# Designing a minibinder against a bacterial DUF35 domain-containing protein

Target sequence: MSYNDLTPTPDADSKPFWEGCRNHELLFQKCAACGEIRWPPGILCPHCHSREVEMVRSGGKGTIYSYVIYHQPFHPEFADKVPYVVAIVELEEGPMLITNIVECPHESLACDMPVRVHWDDVSEECTLPKFRPV

Starting binder sequence: MKKIKVKLKKGDSLEEIKNKLSEFIDDEEIKKKLVYFLVIGMQSPDFFNSLFSEEEFEEFLKQIKKNSKKSKNKGIIAEIVYPN

Here is the predicted structure of the unmutated complex.
């Protein structure tokens, strides 16, 4: 299994998000009827079932909701990356993202810790929104 | 804030991981979120993801288990930290 097999595959609903990431903009759907800002994207608002949607730009600020430190890899190709951290980041606008915290010693991690988006330009076609301490 | 150590293996089912968390977490919605989170992070340290529907998540797990059956890792200890 290669790293690319686990990267996101854009669909019609998520395409604006991934295009935004390539431009270092964090874009979410906002329900035009009820105002809910959501991730993942979809045709229908999960709250009110409206099809009316607009795209809004997040300021890229949030907090760590939860994090996990993995002390051993499940694949040999990750051996040089342990210990590694994966986090749920809750954005000020409401959406939650599962991503990485960078530029942060593991002993400094805490829930509710303020973070801001850090763009990881993986390739010309793929940029991931990771997060770092403010 | 609560800190939980869990021992994970590649062969663990979603039910087995959920049962491990149930020793420490009673809230079903938090538990569901953390099961997804734990499993996704096990598979890739540099993987960005969102929460999937249960159907999409089960298909994702099938692909990962198929591709990772050749791994010789016996298990890891993961430290999960979450709000109260």
């Amino acid at each position: 299994m290669s790293y690319n097999d686990l990267t996101p595959t854009p669909d019609a609903d998520s395409k604006p998000f991934w295009e935004g990431c390539r431009n270092h903009e964090l874009l979410f759907q906002k329900c035009a009827a009820c105002g809910e800002i959501r991730w993942p994207p979809g045709i229908l608002c999960p709250h009110c079932h409206s099809r009316e949607v607009e795209m809004v730009r997040s300021g890229g600020k949030g907090t760590i909701y939860s994090y996990v430190i993995y002390h051993q890899p499940f694949h040999p190709e990750f051996a040089d990356k342990v210990p590694y951290v994966v986090a749920i980041v809750e954005l000020e606008e409401g959406p939650m993202l599962i991503t990485n915290i960078v530029e942060c010693p593991h002993e400094s991690l805490a829930c509710d810790m303020p973070v801001r988006v850090h763009w990881d330009d993986v390739s010309e076609e793929c940029t991931l929104p990771k997060f770092r301490p403010v | 804030m609560k800190k939980i150590k869990v021992k994970l293996k590649k062969g663990d089912s979603l039910e087995e991981i959920k049962n491990k968390l149930s020793e420490f977490i009673d809230d079903e919605e938090i538990k569901k979120k953390l099961v997804y989170f734990l499993v996704i992070g096990m598979q890739s340290p540099d993987f960005f993801n969102s929460l999937f529907s249960e159907e999409e998540f089960e298909e994702f797990l099938k692909q990962i288990k198929k591709n990772s059956k050749k791994s010789k890792n016996k298990g890891i200890i993961a430290e999960i930290v979450y709000p109260n």

All structures and outcomes here are computed predictions, and none has been measured in an experiment.

## The binder's strands, loops and second helix

Q: How does A78→I, in the binder's second strand, compare with the starting design?

A: Predicted affinity is lower, so the start remains the incumbent. Isoleucine generally suits a strand but needs much more room than alanine. Neither design has a reliable placement on the target, so contacts cannot explain the drop.

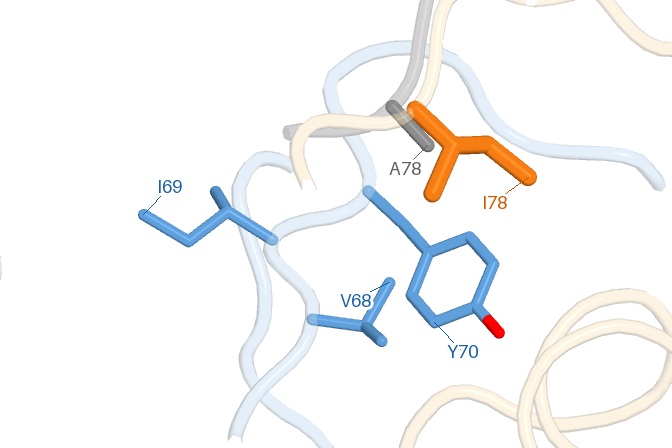
Binder mutation A78→I, with the old side chain gray, the new one orange and target residues V68, I69 and Y70 blue. Dashes in these pictures mark polar contacts in a single prediction; the text goes by what most predictions agree on, which may be fewer bonds.

Q: What does S50→V do in a binder loop?

A: It leaves predicted affinity about the same and is not kept. A small hydroxyl-bearing side chain becomes branched and nonpolar, but the binding mode is uncertain with either.

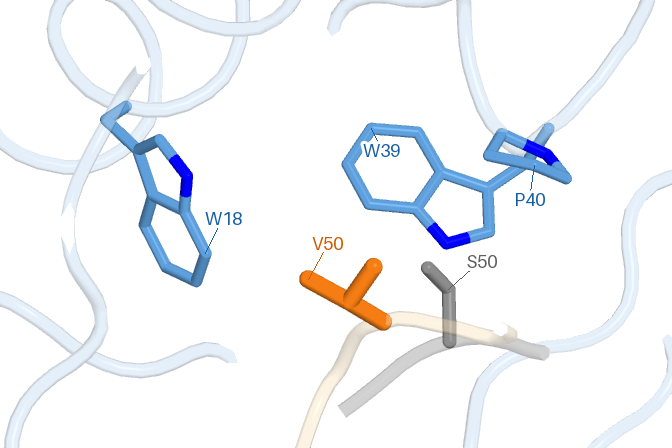
Binder mutation S50→V with target W18, W39 and P40.

Q: What follows from M1→Y at the binder's N-terminus?

A: Predicted affinity hardly moves, and methionine stays. Exchanging a flexible chain for an aromatic ring leaves the binder's position on the target unresolved.

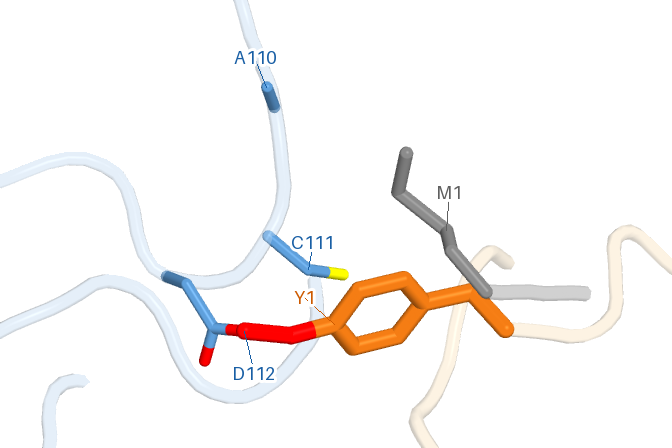
Binder mutation M1→Y with target A110, C111 and D112.

Q: How does G41→V fare in the binder's second helix?

A: This is a poorer predicted binder, and glycine is retained. Valine adds bulk and branches close to the backbone, which helices tend to dislike. Without a dependable model of either complex, that is only a possible cause.

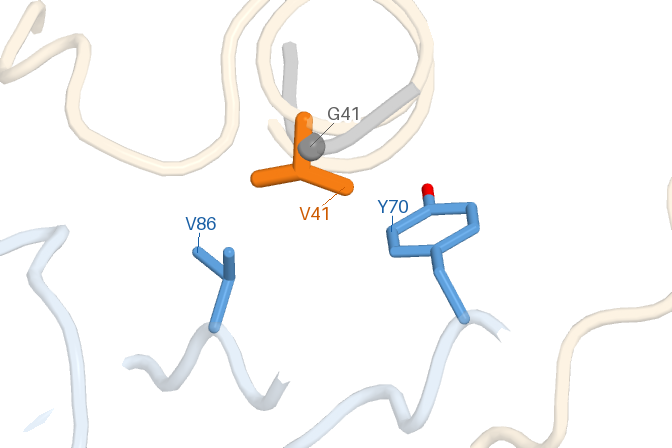
Binder mutation G41→V with target Y70 and V86.

Q: What is the effect of P83→I, in the loop near the binder's C-terminus?

A: Predicted affinity falls, so the start is still the incumbent. Removing proline's ring may loosen the tail, but neither design is placed firmly enough to point to a lost contact.

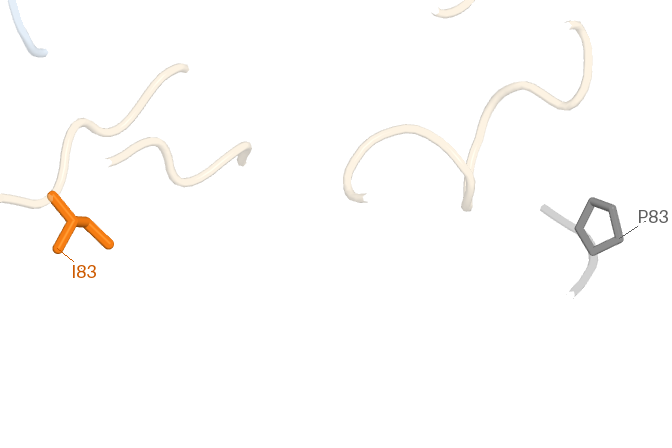
Binder mutation P83→I, with the old binder laid onto the new pose and no target residue near enough to draw.

Q: What happens with D46→L, in the loop after the binder's second helix?

A: The design is about level with the incumbent in predicted affinity and is set aside. Trading a negative charge for a hydrophobic side chain still yields no well-defined complex.

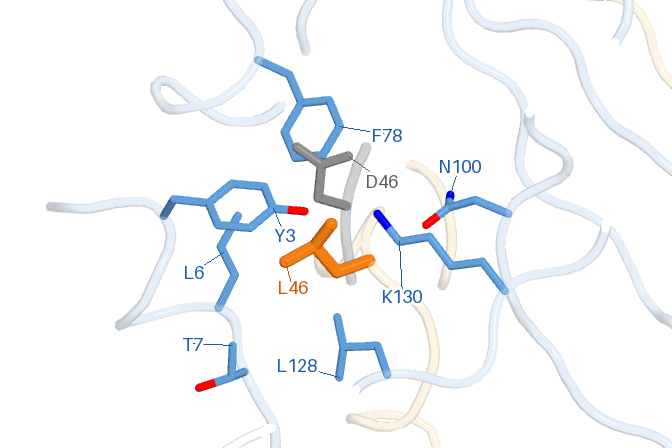
Binder mutation D46→L with target residues including L6, F78, N100 and K130.

Q: How does M1→Q at the binder's N-terminus compare?

A: Predicted affinity is higher, and this design becomes the incumbent. The binder now takes a defined position, in which its Q1 rests against target C111 and hydrogen-bonds to that residue's backbone. Glutamine's flexible arm ends in an amide, which plausibly reaches a backbone partner in a way that nonpolar methionine and rigid tyrosine do not.

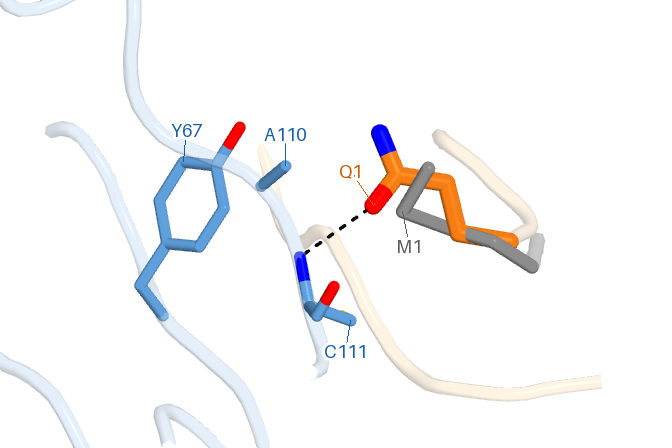
Binder mutation M1→Q with target Y67, A110 and C111.

## Along the target's Y65 to F78 stretch

Q: With binder Q1 carried forward, what does K33→M + S44→V do in the second helix and the loop after it?

A: The pair makes a poorer predicted binder and is dropped. In the incumbent, binder K33 only grazes target Y65, while binder S44 lies against target L6 and F78. Both replacements are more hydrophobic, which might seem to suit those neighbors, yet the placement becomes uncertain. Either mutation could be responsible.

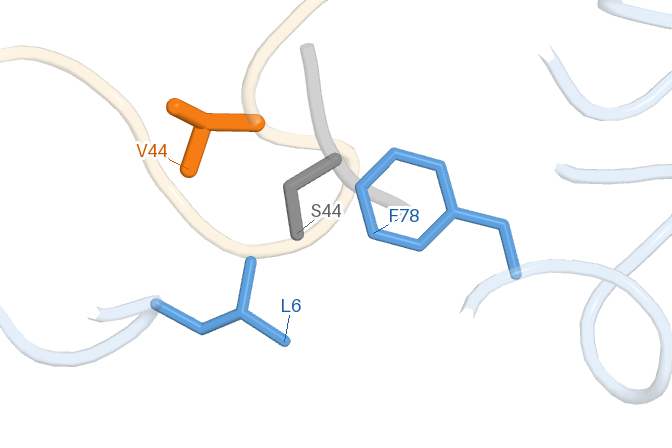
Binder mutation S44→V with target L6 and F78.

Q: What comes of N67→F + I76→L, in the binder's third helix and second strand?

A: Predicted affinity is far lower, and the incumbent stands. Beforehand, binder N67 has no consistent partner, whereas binder I76 nestles against target Y70 and F74. Afterward there is no reliable binding mode. Leucine may fit those rings or support the strand less well than isoleucine, or the new phenylalanine may be too bulky.

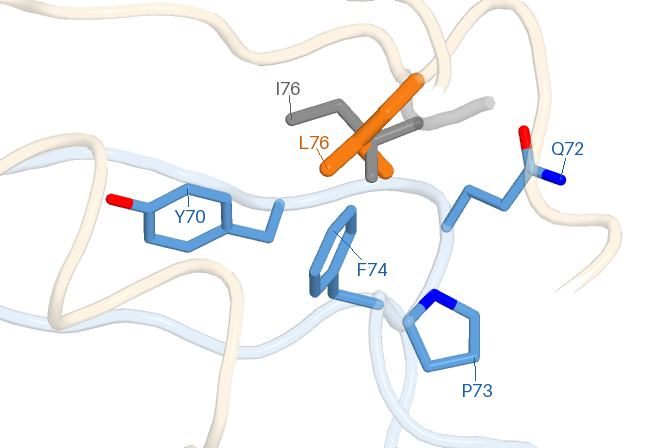
Binder mutation I76→L with target Y70, Q72, P73 and F74.

Q: How does the binder respond to L38→K + F60→M + I77→H, in its second helix, third helix and second strand?

A: It becomes a much poorer predicted binder, and none of these is kept. In the incumbent, L38 lies against target Y70 and hydrogen-bonds to it through the binder backbone. Binder I77 touches target H71 and Q72 and pairs with their backbone, while binder F60 makes no lasting contact. The mutant has no clear placement. Putting a charge where leucine meets an aromatic ring is a plausible cost, though it cannot be separated from the other changes.

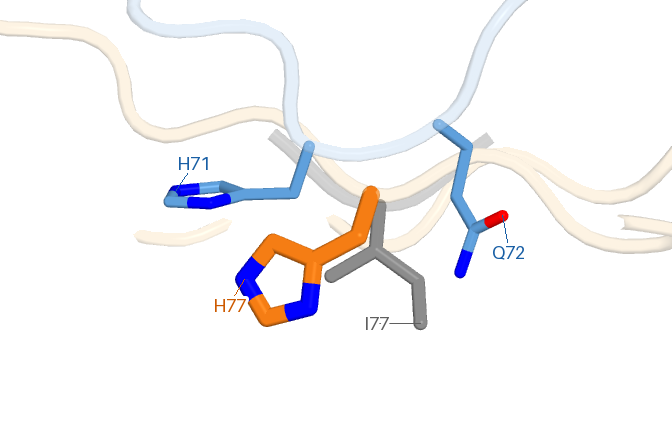
Binder mutation I77→H with target H71 and Q72.

Q: What does Q43→P do at the end of the binder's second helix?

A: It lowers predicted affinity, so glutamine stays. Binder Q43 hydrogen-bonds to target H75, and with proline the whole arrangement becomes doubtful. Proline lacks both the side-chain amide and a backbone NH, so it may distort the end of the helix as well as removing that bond.

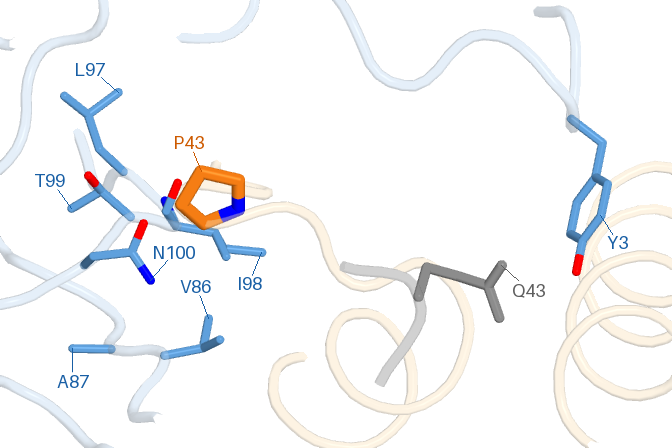
Binder mutation Q43→P, laid onto the earlier design's pose, with target residues including Y3, V86, I98 and N100.

Q: How does F60→A + N67→S + V81→L, spanning the binder's third helix and second strand, compare?

A: Predicted affinity is lower, and the incumbent is unchanged. Binder position 60 has no regular target partner in either form, while S67 gains packing and a hydrogen bond with target H75. Binder L81 keeps valine's backbone bonds to target S66 and Y67 and still leans on Y67.

Elsewhere, binder L8 and K33 come against target F74 and M96 respectively, and binder G75 loses a backbone bond to target Q72. These contacts do not readily explain the decline. Cutting F60 down to alanine might weaken the binder's own core.

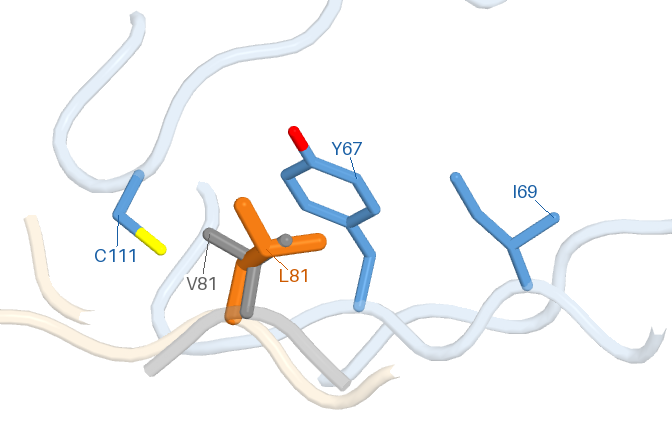
Binder mutation V81→L with target Y67, I69 and C111.

## The second helix and the target's sheet

Q: What does G41→V do in the second helix now that the binder carries Q1?

A: It gives a poorer predicted binder here too and is discarded. The backbone of binder G41 hydrogen-bonds to target Y84, whereas the valine design has no settled position. Having no side chain probably lets glycine bring the helix close enough for that bond.

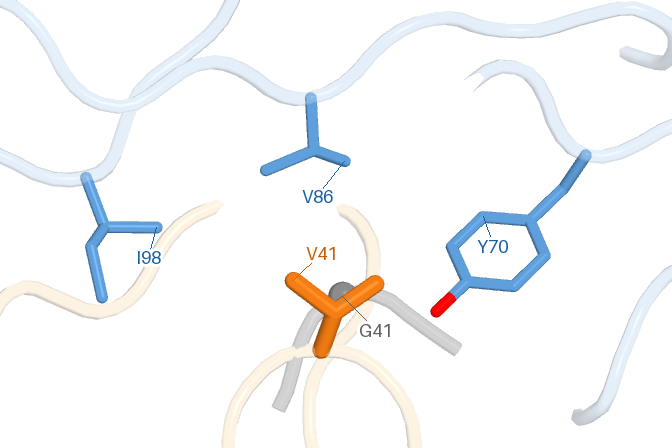
Binder mutation G41→V with target Y70, V86 and I98.

Q: What is the result of G41→L at the same binder position?

A: Predicted affinity is far lower, and G41 remains. The defined complex, with its bond to target Y84, is again lost. Leucine is a better helix former than valine, so helix preference cannot account for both results. A shortage of room fits both, with the larger side chain costing more.

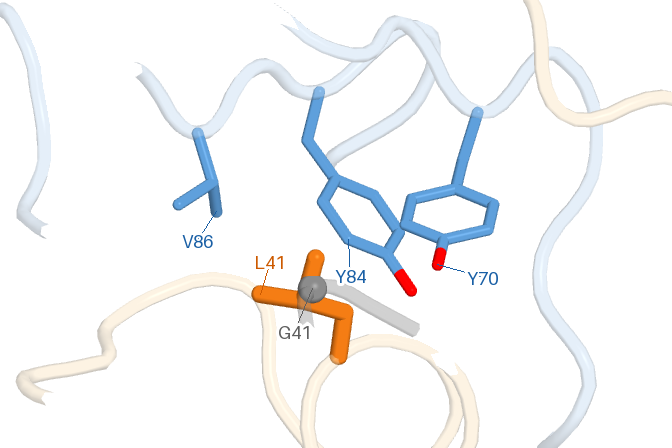
Binder mutation G41→L with target Y70, Y84 and V86.

Q: What happens with F37→M + L51→D + Y82→F, in the binder's second helix, the following loop and the second strand?

A: This is a better predicted binder, and all three mutations pass into the new incumbent. Binder M37 covers target S66, Y67, V68, V86, A87 and I88 as phenylalanine does, giving up only target I98. Binder L51 merely brushes target P40 and I98, whereas D51 sits against target S14 and W39 and hydrogen-bonds to S14, despite the like charge of target D11 nearby. Binder position 82 stays at the fringe of target Y65, S66 and C111.

Binder K33 also gains target M96, while binder I64 leaves target F74, and binder G75 and I77 lose backbone bonds to target Q72 and H71. The gain could reflect methionine's adaptable shape or aspartate's new polar partner, but neither is tested alone.

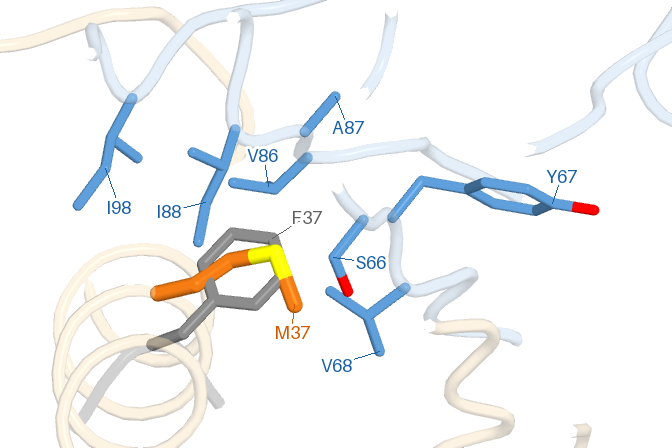
Binder mutation F37→M with target S66, Y67, V68, V86, A87, I88 and I98.

## The paired strands and the rim

Q: On this incumbent, what does L8→F + E79→K + P83→Q do in the binder's two strands and tail?

A: Predicted affinity drops, and the mutations are left behind. Binder L8 lightly touches target Y70 and F74, but F8 finds no stable partner. Reversing the charge at binder position 79 preserves backbone pairing with target I69. Binder Q83 exchanges proline's contact with target Y65 for contact with C111 and a hydrogen bond to D112.

Backbone bonds appear from binder M37, I76 and I77 to target Y70, Q72 and H71, yet binder Q1 lets go of target C111 and binder I40 of target I98. The losses may outweigh the added hydrogen bonds, though no single mutation can be blamed.

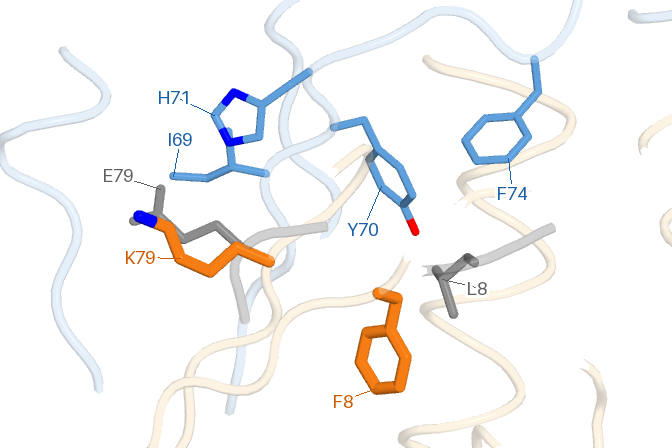
Binder mutations L8→F + E79→K with target I69, Y70, H71 and F74.

Q: How does Q43→L fare at the end of the binder's second helix?

A: Predicted affinity is essentially unchanged, so glutamine is retained. In this incumbent Q43 rests on target L6, and leucine reaches target Y3 as well. Binder I30 gains target Y65, and binder M37 and L38 engage target Y70. Meanwhile, binder Q1 loses target C111 and binder D51 stops packing against target S14, so the changes may cancel. Tolerance of leucine suggests that proline's earlier cost lies mainly in its backbone.

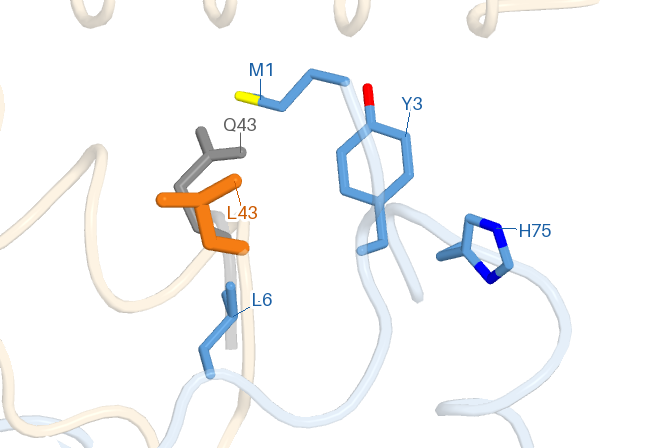
Binder mutation Q43→L with target M1, Y3, L6 and H75.

Q: What does F82→Y, a return to the starting residue in the binder's second strand, do?

A: Predicted affinity rises, making this the incumbent. Either ring only skims target Y65, S66 and C111, so the contacts offer no explanation. Tyrosine's hydroxyl may suit a partly exposed edge. The result suggests that the earlier three-mutation gain comes from M37, D51 or both.

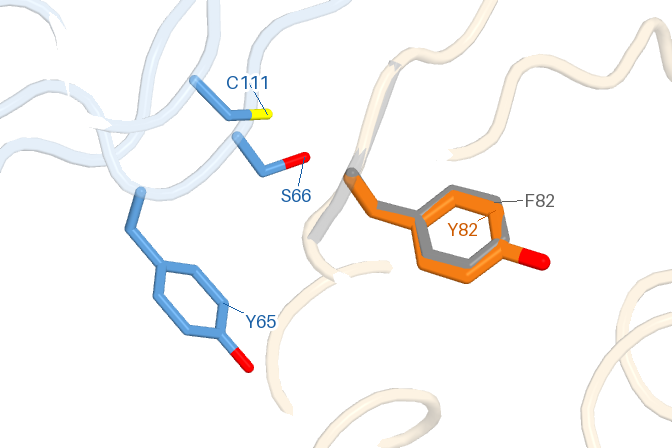
Binder mutation F82→Y with target Y65, S66 and C111.

Q: What follows from F60→L + I80→L, in the binder's third helix and second strand?

A: The design is a better predicted binder and takes over as incumbent. Binder F60 touches target L6 in the preceding design, while L60 has no persistent target contact. Binder position 80 lies against target V68 with either side chain. Nearby, binder I30 replaces K33 against target Y65, binder M37 reaches target I98, and binder M42 loses target Y70. The leucines may let the second helix settle differently on the sheet, but their separate contributions are unknown.

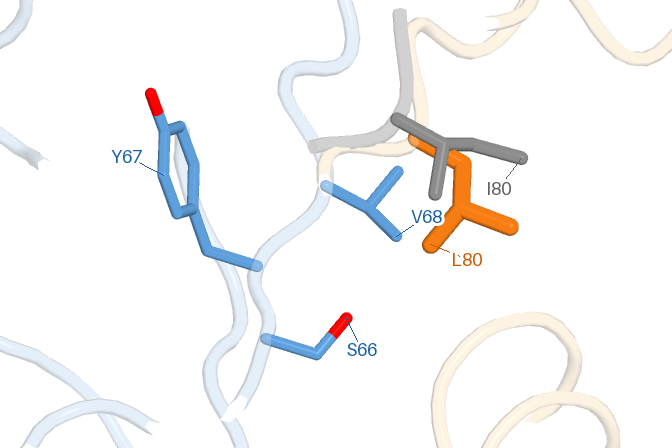
Binder mutation I80→L with target S66, Y67 and V68.

## The whole interface

The best design overall carries M1→Q + F37→M + L51→D + F60→L + I80→L. It is a far better predicted binder than the start, with a confidently modelled interface.

Final binder sequence: QKKIKVKLKKGDSLEEIKNKLSEFIDDEEIKKKLVYMLVIGMQSPDFFNSDFSEEEFEELLKQIKKNSKKSKNKGIIAELVYPN

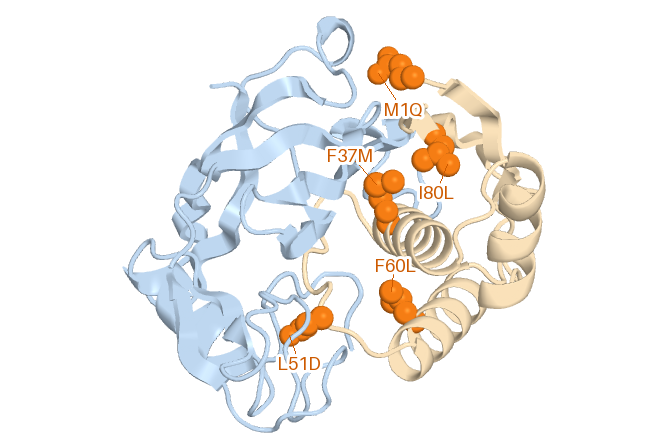
The whole final complex, with the target pale blue, the binder pale orange and side chains that differ from the start as orange spheres.

The predictions favor a binder that extends the target's sheet and covers its nonpolar face. Binder E79 and V81 pair backbone to backbone with target I69 and Y67, while binder L80 meets target V68, small A78 meets target Y70, and branched I76 lies against target Y70, Q72 and F74. The second helix supplies hydrophobic side chains: M37 spreads over the patch around target V68, V86, I88 and I98, flanked by binder L38 and I40. Binder position 41 is best left as glycine, with its backbone bonded to target Y84.

Around that center, the favored design combines polar and nonpolar contacts. Binder Q1 bonds to the backbone of target C111, and binder D51 to target S14. Binder P45 sits among target F78, K81 and Y84, binder F48 covers target T99, L128 and P129, and binder P83 rests on target Y65. Glutamine at binder position 1 and tyrosine at 82 have support from single mutations, whereas M37, D51, L60 and L80 are supported only in combination.

The predictions argue against bulk at binder position 41, proline at 43 and, from designs with uncertain placement, isoleucine at 78 or 83. Lysine at 38 and replacements for I76 or I77 are suspect, though seen only alongside other mutations. More hydrophobic side chains at 43, 46 or 50 bring no predicted gain, so this target appears to favor a close nonpolar fit over its sheet and well-placed hydrogen bonds at the rim.